# Editing a minibinder against an EthD domain-containing protein

The target is an EthD domain-containing protein from leotiomyceta.

Target sequence: MESQQLLALTICGYKKSDISEEDYRHYMTKVHAPLVAGLMEKYGFVSWNMTHNTSATRPEMAKLYDPQFANVADYDAIVQIVFKDVDDFVRMKADPHFMKSVTPDHEKFADTKRSKYVTHLREE

Starting binder sequence: RTEIEEFEELSEGLAELIDRLRDEPSDDNFDDLIDYAEDYMEEVEEVDEFSDELDDAIMDVMAEYYSVVFEYLEAQ

Backbone model:
């Protein structure tokens, strides 16, 4: 007897200062995401998505300005990963292939010390 | 020396710090554990090829590591 509960990790990230916006997006979508995709499948992750703030989209956000919306976040990318059980994420992080291939790859494109994480989204 | 023997020693050290934090939660014990785990993960990065035995050994201790870290942080 178990209610299905979906959890999410939201990663709010910044590109490295020495790469272009286009190279950041290209690396994340074409290089980094494929490195992690097999591991996510192995550990039964439900879904993931990635969005980018770009020089084209940021001016569109300015059209939404309101004093109630004055605290505008400036992340370059937001990744949301959805899973059924925190233990699946723990097992993926504990996988030596993740430690060897995925974790160090973050340093190729992300300013990892600026990243922020939002956890424990509600489900159902 | 073999990679399995090396990681048996490293994993024993990590497990000892895991137990220490679990038995005596403190910022000092937490910091010691985190520092050791960072060195441990750097050693994993140096491995060229993972046997199933090495995979399982690393995965077992790292899962326990993440568990005790979450328990400590939740208690703060």
């Amino acid at each position: 007897m178990e209610s299905q509960q979906l959890l999410a990790l939201t990663i709010c990230g910044y590109k490295k200062s020495d790469i272009s916006e286009e190279d950041y997006r290209h690396y994340m979508t074409k290089v980094h995401a494929p490195l992690v995709a097999g591991l996510m499948e192995k550990y039964g992750f439900v879904s993931w998505n990635m969005t980018h703030n770009t020089s084209a989209t940021r001016p569109e956000m300015a059209k939404l300005y309101d004093p109630q919306f004055a605290n505008v976040a400036d992340y370059d990318a937001i990744v949301q990963i959805v899973f059924k059980d925190v233990d699946d994420f723990v097992r993926m992080k504990a996988d030596p292939h993740f430690m060897k291939s995925v974790t160090p790859d973050h340093e190729k494109f992300a300013d990892t010390k600026r990243s922020k994480y939002v956890t424990h989204l509600r489900e159902e | 020396r073999t990679e399995i023997e090396e990681f048996e020693e490293l994993s024993e050290g990590l497990a000892e710090l895991i137990d220490r934090l679990r038995d005596e939660p403190s910022d000092d014990n937490f910091d010691d554990l985190i520092d050791y785990a960072e060195d441990y993960m750097e050693e994993v990065e140096e491995v060229d090829e993972f046997s199933d035995e090495l995979d399982d050994a690393i995965m077992d201790v790292m899962a326990e590591y993440y568990s005790v870290v979450f328990e400590y942080l939740e208690a703060q």

All structures and outcomes described here are computed predictions, and none has been measured in an experiment.

## The binder's loop and the helix that follows

The first candidate makes the edit F50I, in the loop between the binder's second and third helices, and the predicted effect is negative. In the starting design, Phe50 rests against target Pro96, His97 and Lys100. With isoleucine, the binder cannot be placed reliably, perhaps because a branched side chain covers this patch less well than a flat ring. The starting design remains the baseline.

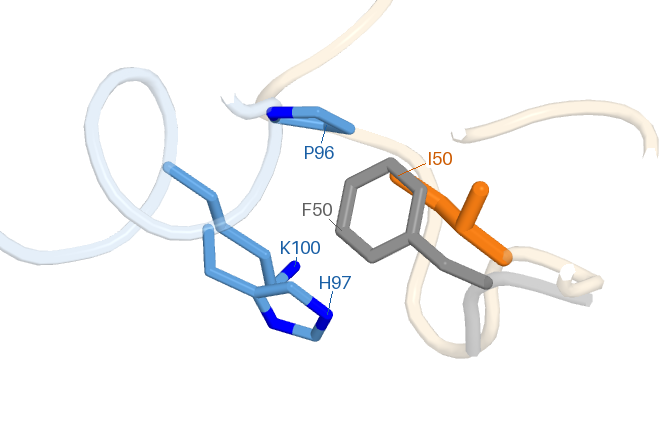
F50I laid onto the earlier design's pose, with the old side chain in gray, the new one in orange, and target Pro96, His97 and Lys100 in blue. Dashes in these pictures mark polar contacts in a single prediction; the discussion ignores those that don't recur across predictions.

D48P, in the same loop, is expected to hurt. Binder Asp48 only grazes target Lys100, yet the proline version has no dependable position on the target. Proline restricts the backbone, so it may disturb the loop's shape.

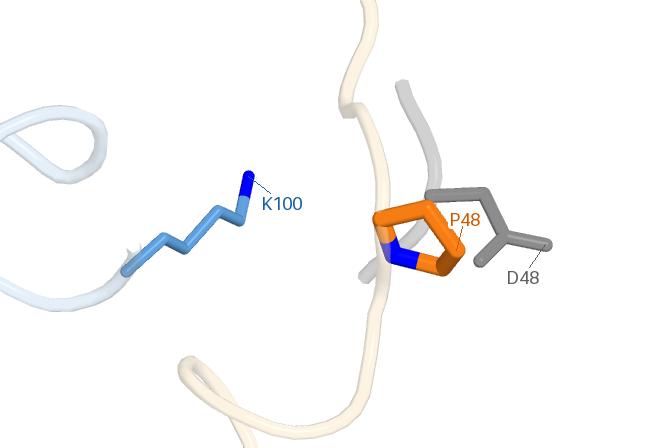
D48P beside target Lys100.

D55E, in the third helix, is predicted to improve binding. Binder Asp55 lies against target Pro96, while Glu55 touches both Pro96 and His97. Glutamate carries the same charge on a side chain one carbon longer, and that reach probably explains the gain. This candidate becomes the baseline.

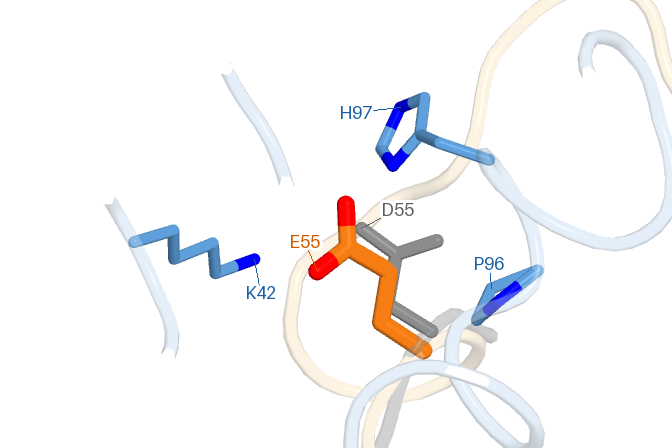
D55E with target Lys42, Pro96 and His97.

## Packing along the target from Lys93 to Lys100

Pairing F50M in the loop with Y66F in the third helix has a strongly negative predicted effect. In the baseline, binder Phe50 covers target Pro96, His97 and Lys100, and binder Tyr66 meets target Lys93 and Ala94. The candidate yields no convincing complex, and the loss of one residue's ring cannot be separated from the loss of the other's hydroxyl.

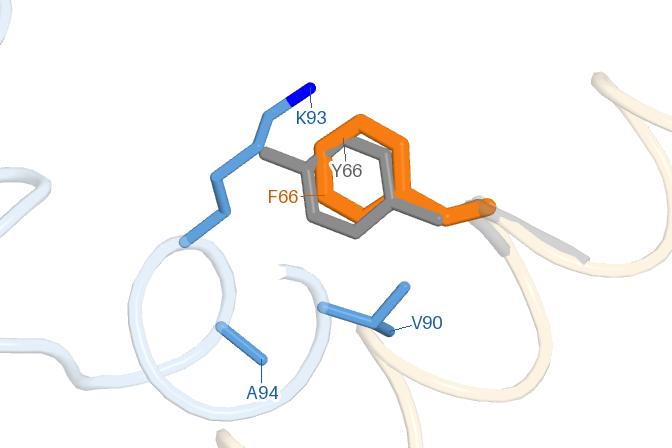
Y66F laid onto the earlier design's pose, with target Val90, Lys93 and Ala94.

With F50R, the modelled interface deteriorates sharply. The binder's placement becomes uncertain, so arginine's contacts are unknown. Plausibly, a flexible, positive side chain is a poor substitute for a ring that lies against target Pro96, His97 and the likewise positive Lys100.

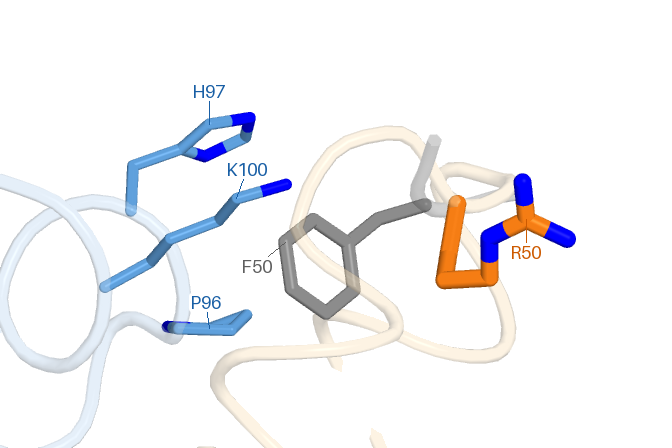
F50R laid onto the earlier design's pose, with target Pro96, His97 and Lys100.

M62I, in the third helix, is expected to hurt badly. Binder Met62 nestles against target Ala94 and Met99, whereas the isoleucine version finds no clear way to sit. Both side chains are hydrophobic, which suggests that methionine's length and flexibility matter here.

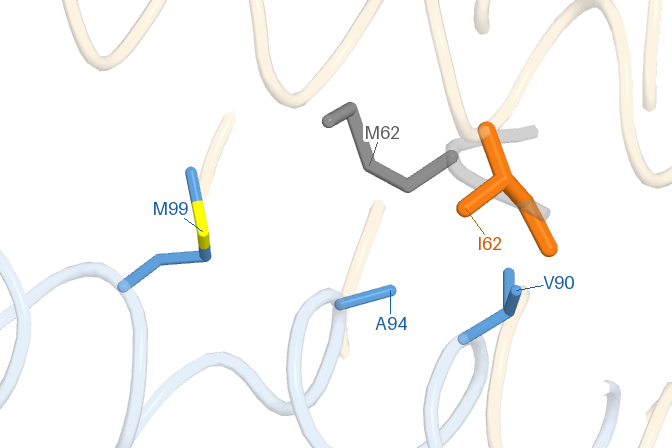
M62I with target Val90, Ala94 and Met99.

Y66L is predicted to impair binding. Binder Tyr66 leans on target Lys93 and Ala94, and with leucine the arrangement of the complex is in doubt. A broad ring may cover alanine and the carbon stretch of lysine better than the smaller leucine can.

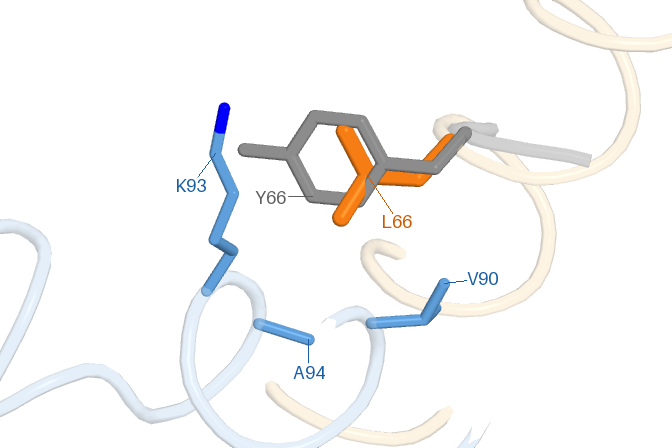
Y66L with target Val90, Lys93 and Ala94.

The next candidate combines I58W and M62Y, a turn apart on the third helix, and the predicted effect is strongly negative. Binder Ile58 normally touches target Pro96, with binder Met62 on target Ala94 and Met99. No reliable complex emerges after the edits. The bulky rings may crowd this patch, though neither can be blamed individually.

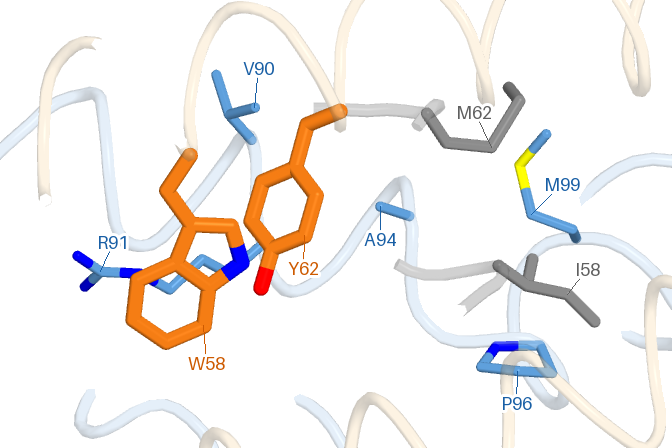
M62Y and I58W with target Val90, Arg91, Ala94, Pro96 and Met99.

I58K is expected to hurt a great deal. Isoleucine gives target Pro96 a nonpolar partner, while lysine leaves the binder without a well-defined placement. The cost of burying a charge is a likely reason.

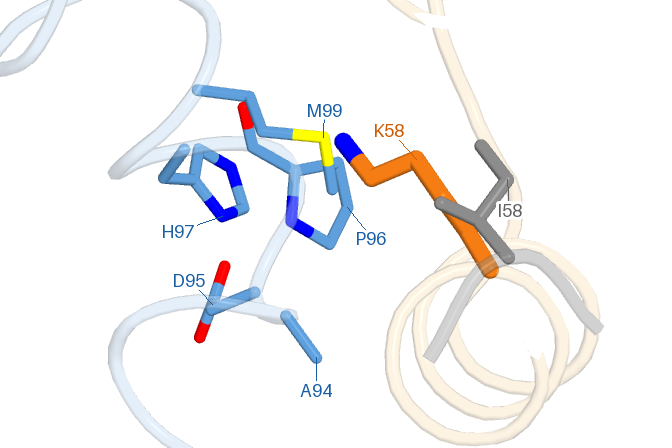
I58K laid onto the earlier design's pose, with target Ala94, Asp95, Pro96, His97 and Met99.

## Around target Lys100

Back in the loop, D48G is predicted to impair binding severely. In the baseline, which still carries only D55E, binder Asp48 makes a backbone hydrogen bond to target Lys100. Glycine could in principle make that bond too, yet the candidate settles into no trustworthy arrangement. Taken with the proline result, this suggests that aspartate supports a particular loop shape.

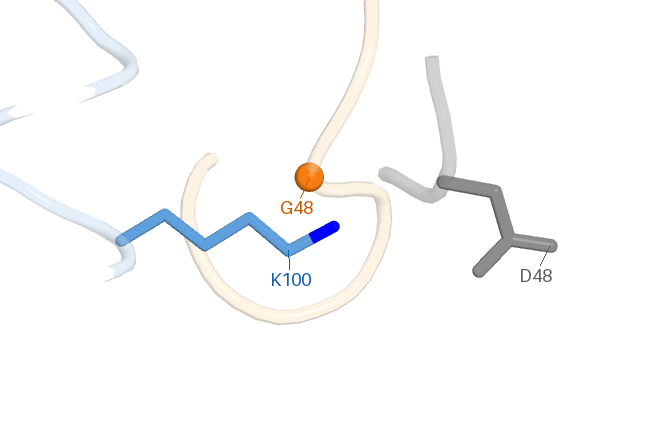
D48G laid onto the earlier design's pose, beside target Lys100.

When F50I is combined with M62L, the modelled interface deteriorates greatly. Binder Phe50 had covered target Pro96, His97 and Lys100, and binder Met62 had met target Ala94 and Met99; where their replacements sit is unclear. F50I was already unfavorable alone, but on an earlier baseline, so leucine's share of the loss is unknown.

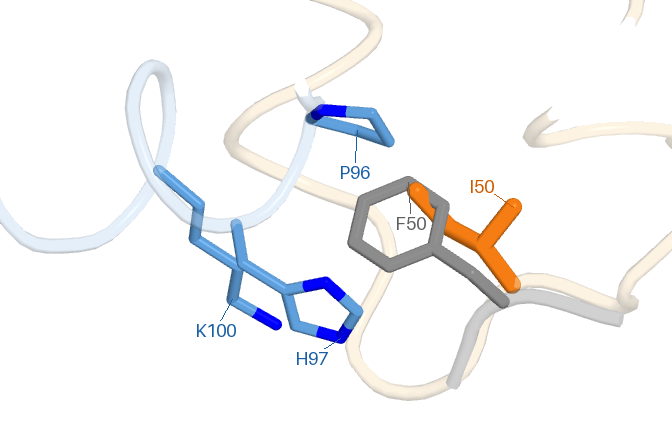
F50I laid onto the earlier design's pose, with target Pro96, His97 and Lys100.

The predicted effect of V47R, also in the loop, is negative. Binder Val47 hydrogen-bonds to target Lys100 through its backbone, and the arginine version cannot be positioned with any certainty. That bond does not directly involve the side chain, so the cause may be an altered loop shape or added positive charge near the lysine.

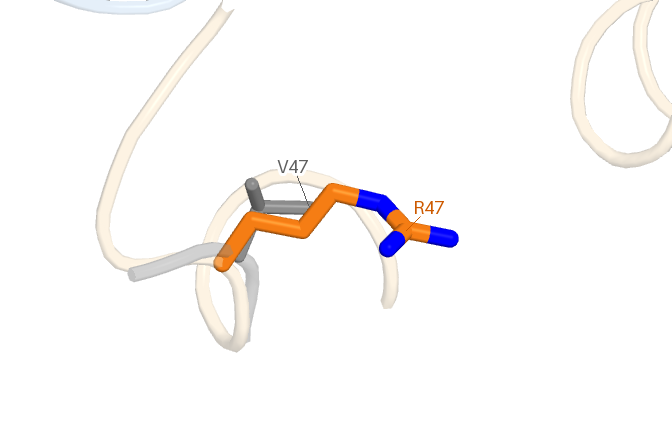
V47R, with no target residue close enough to be drawn.

## The patch near target Arg91 and the supporting helices

Together, E46K in the second helix and M59Q in the third are predicted to improve binding. Binder position 46 has no lasting contact with the target before or after. Binder Met59 lies against target Tyr43, Arg91, Asp95 and Pro96. Gln59 instead hydrogen-bonds to Tyr43 and the backbone of Arg91, while resting on Ala94 and Asp95.

Glutamine is about as long as methionine, and its amide can pair with polar groups. That is a plausible explanation, but neither edit is tested alone, so the credit belongs to the pair. Both join D55E in the baseline.

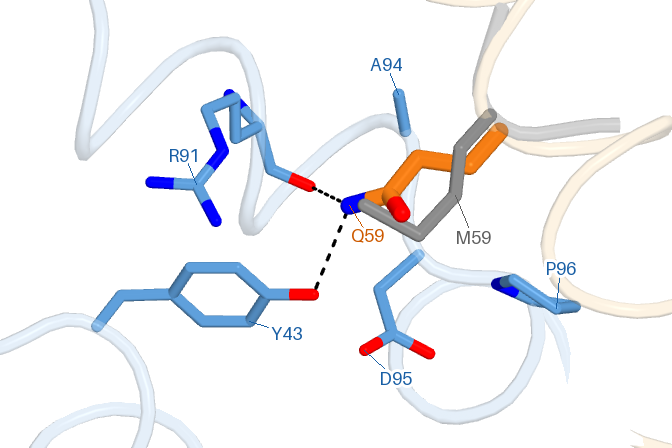
M59Q with target Tyr43, Arg91, Ala94, Asp95 and Pro96.

F30A, in the second helix, leaves predicted binding about the same. Neither phenylalanine nor alanine makes a persistent contact with the target, which fits the neutral result. The edit is not kept.

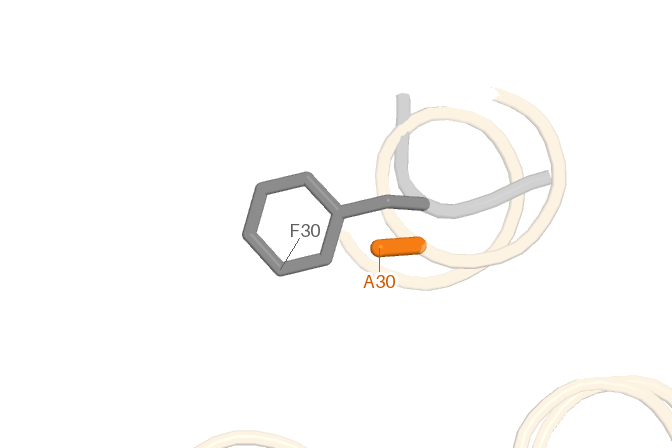
F30A, with no target residue near enough to show.

With A63L, in the third helix, the modelled interface improves greatly. Binder Ala63 only brushes target Val90 and Ala94, whereas Leu63 packs against both and reaches Arg91. The larger hydrophobic side chain appears to fill space that alanine leaves empty. A63L is carried into the baseline.

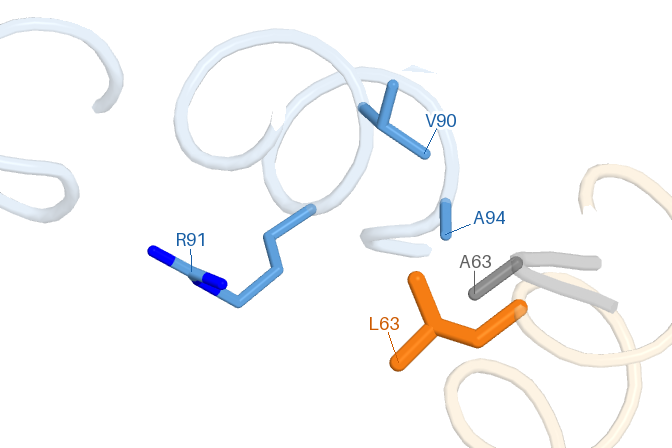
A63L with target Val90, Arg91 and Ala94.

E8Q has an essentially neutral predicted effect. It removes a charge from the binder's first helix, at a position where neither side chain engages the target consistently. The baseline keeps Glu8.

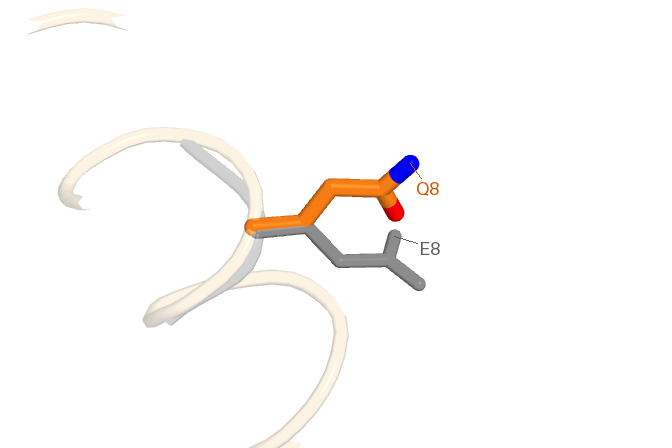
E8Q, with no target residue close enough to be drawn.

## Binder positions on and off the interface

E6R in the first helix, combined with L54D in the third, is expected to hurt. Neither position holds a steady contact with the target, before or after, but other contacts shift. Binder Ile58 gains packing against target Met99, while binder Glu55 loses both a salt bridge to target Lys42 and a close approach to the like-charged target Asp95. Replacing leucine with a charged residue might unsettle the helix beside Glu55, though E6R could also contribute. Neither edit is kept.

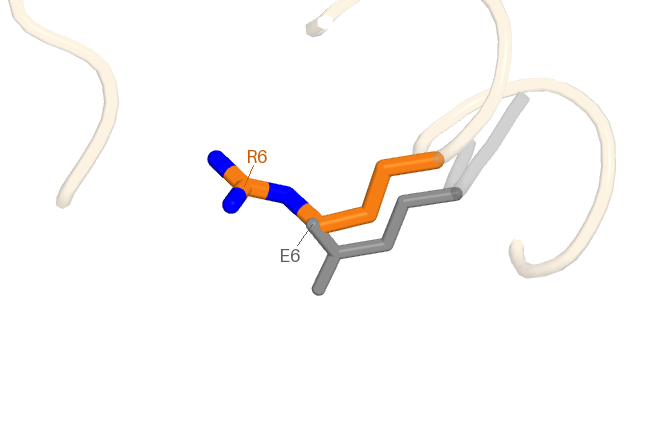
E6R, with no target residue near enough to show.

F50Q, in the loop, is predicted to impair binding severely. Where binder Phe50 packs against target Pro96, His97 and Lys100, glutamine merely skims His97 and Lys100. Binder Glu55 also loses its salt bridge to target Lys42 and its proximity to target Asp95. The ring may therefore help seat the neighboring helix as well as cover its own patch.

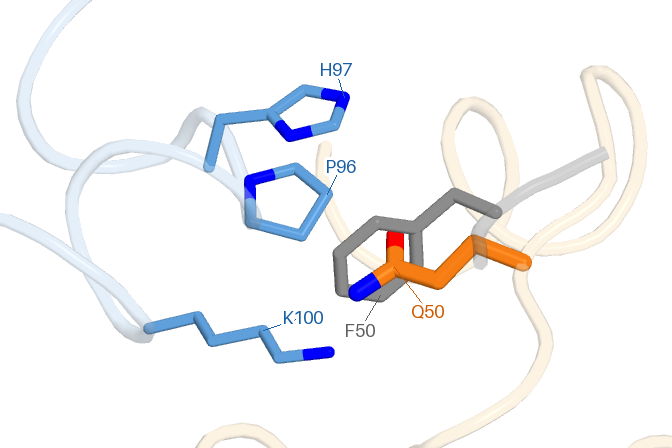
F50Q with target Pro96, His97 and Lys100.

## What this target wants from a binder

The best design carries D55E, E46K, M59Q and A63L. It is predicted to bind far better than the starting design, and its interface is modelled with confidence.

Final binder sequence: RTEIEEFEELSEGLAELIDRLRDEPSDDNFDDLIDYAEDYMEEVEKVDEFSDELEDAIQDVMLEYYSVVFEYLEAQ

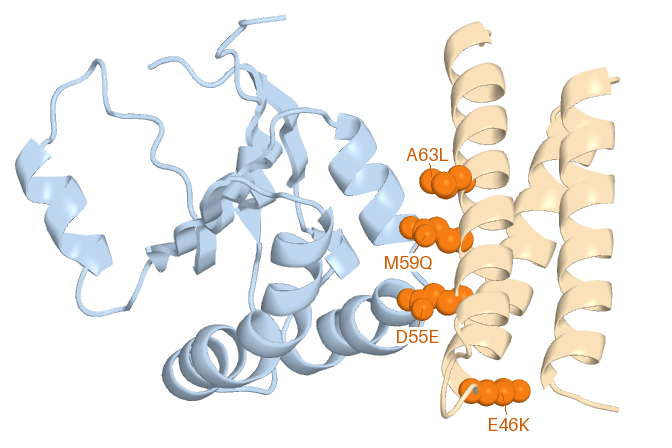
The whole final complex, with the target in pale blue, the binder in pale orange, and side chains that differ from the start as orange spheres.

The predictions favor closely fitted hydrophobic packing along the target from Val90 to Lys100. On the binder's third helix, that means nonpolar Ile58 against target Pro96, flexible Met62 against Ala94 and Met99, Leu63 against Val90, Arg91 and Ala94, and aromatic Tyr66 against Val90, Lys93 and Ala94. In the loop, Phe50 is preferred over every replacement tried, although none of those was aromatic. Binder Val44 and Glu45 also pack against the target but were never varied.

Polar contacts complete the modelled interface. Binder Glu55 supplies a long acidic side chain that forms a salt bridge with target Lys42 and a hydrogen bond with His97, despite lying near Asp95. Binder Gln59 offers an amide to target Tyr43 and the Arg91 backbone, and the backbones of binder Val47 and Asp48 hold target Lys100.

The predictions argue against positive charges at binder positions 47, 50 and 58, proline or glycine at 48, isoleucine at 62, leucine at 66, and bulky rings at 58 and 62 together. They favor keeping the loop and the existing packing intact while lengthening side chains that fall just short of the target, as at positions 55 and 63.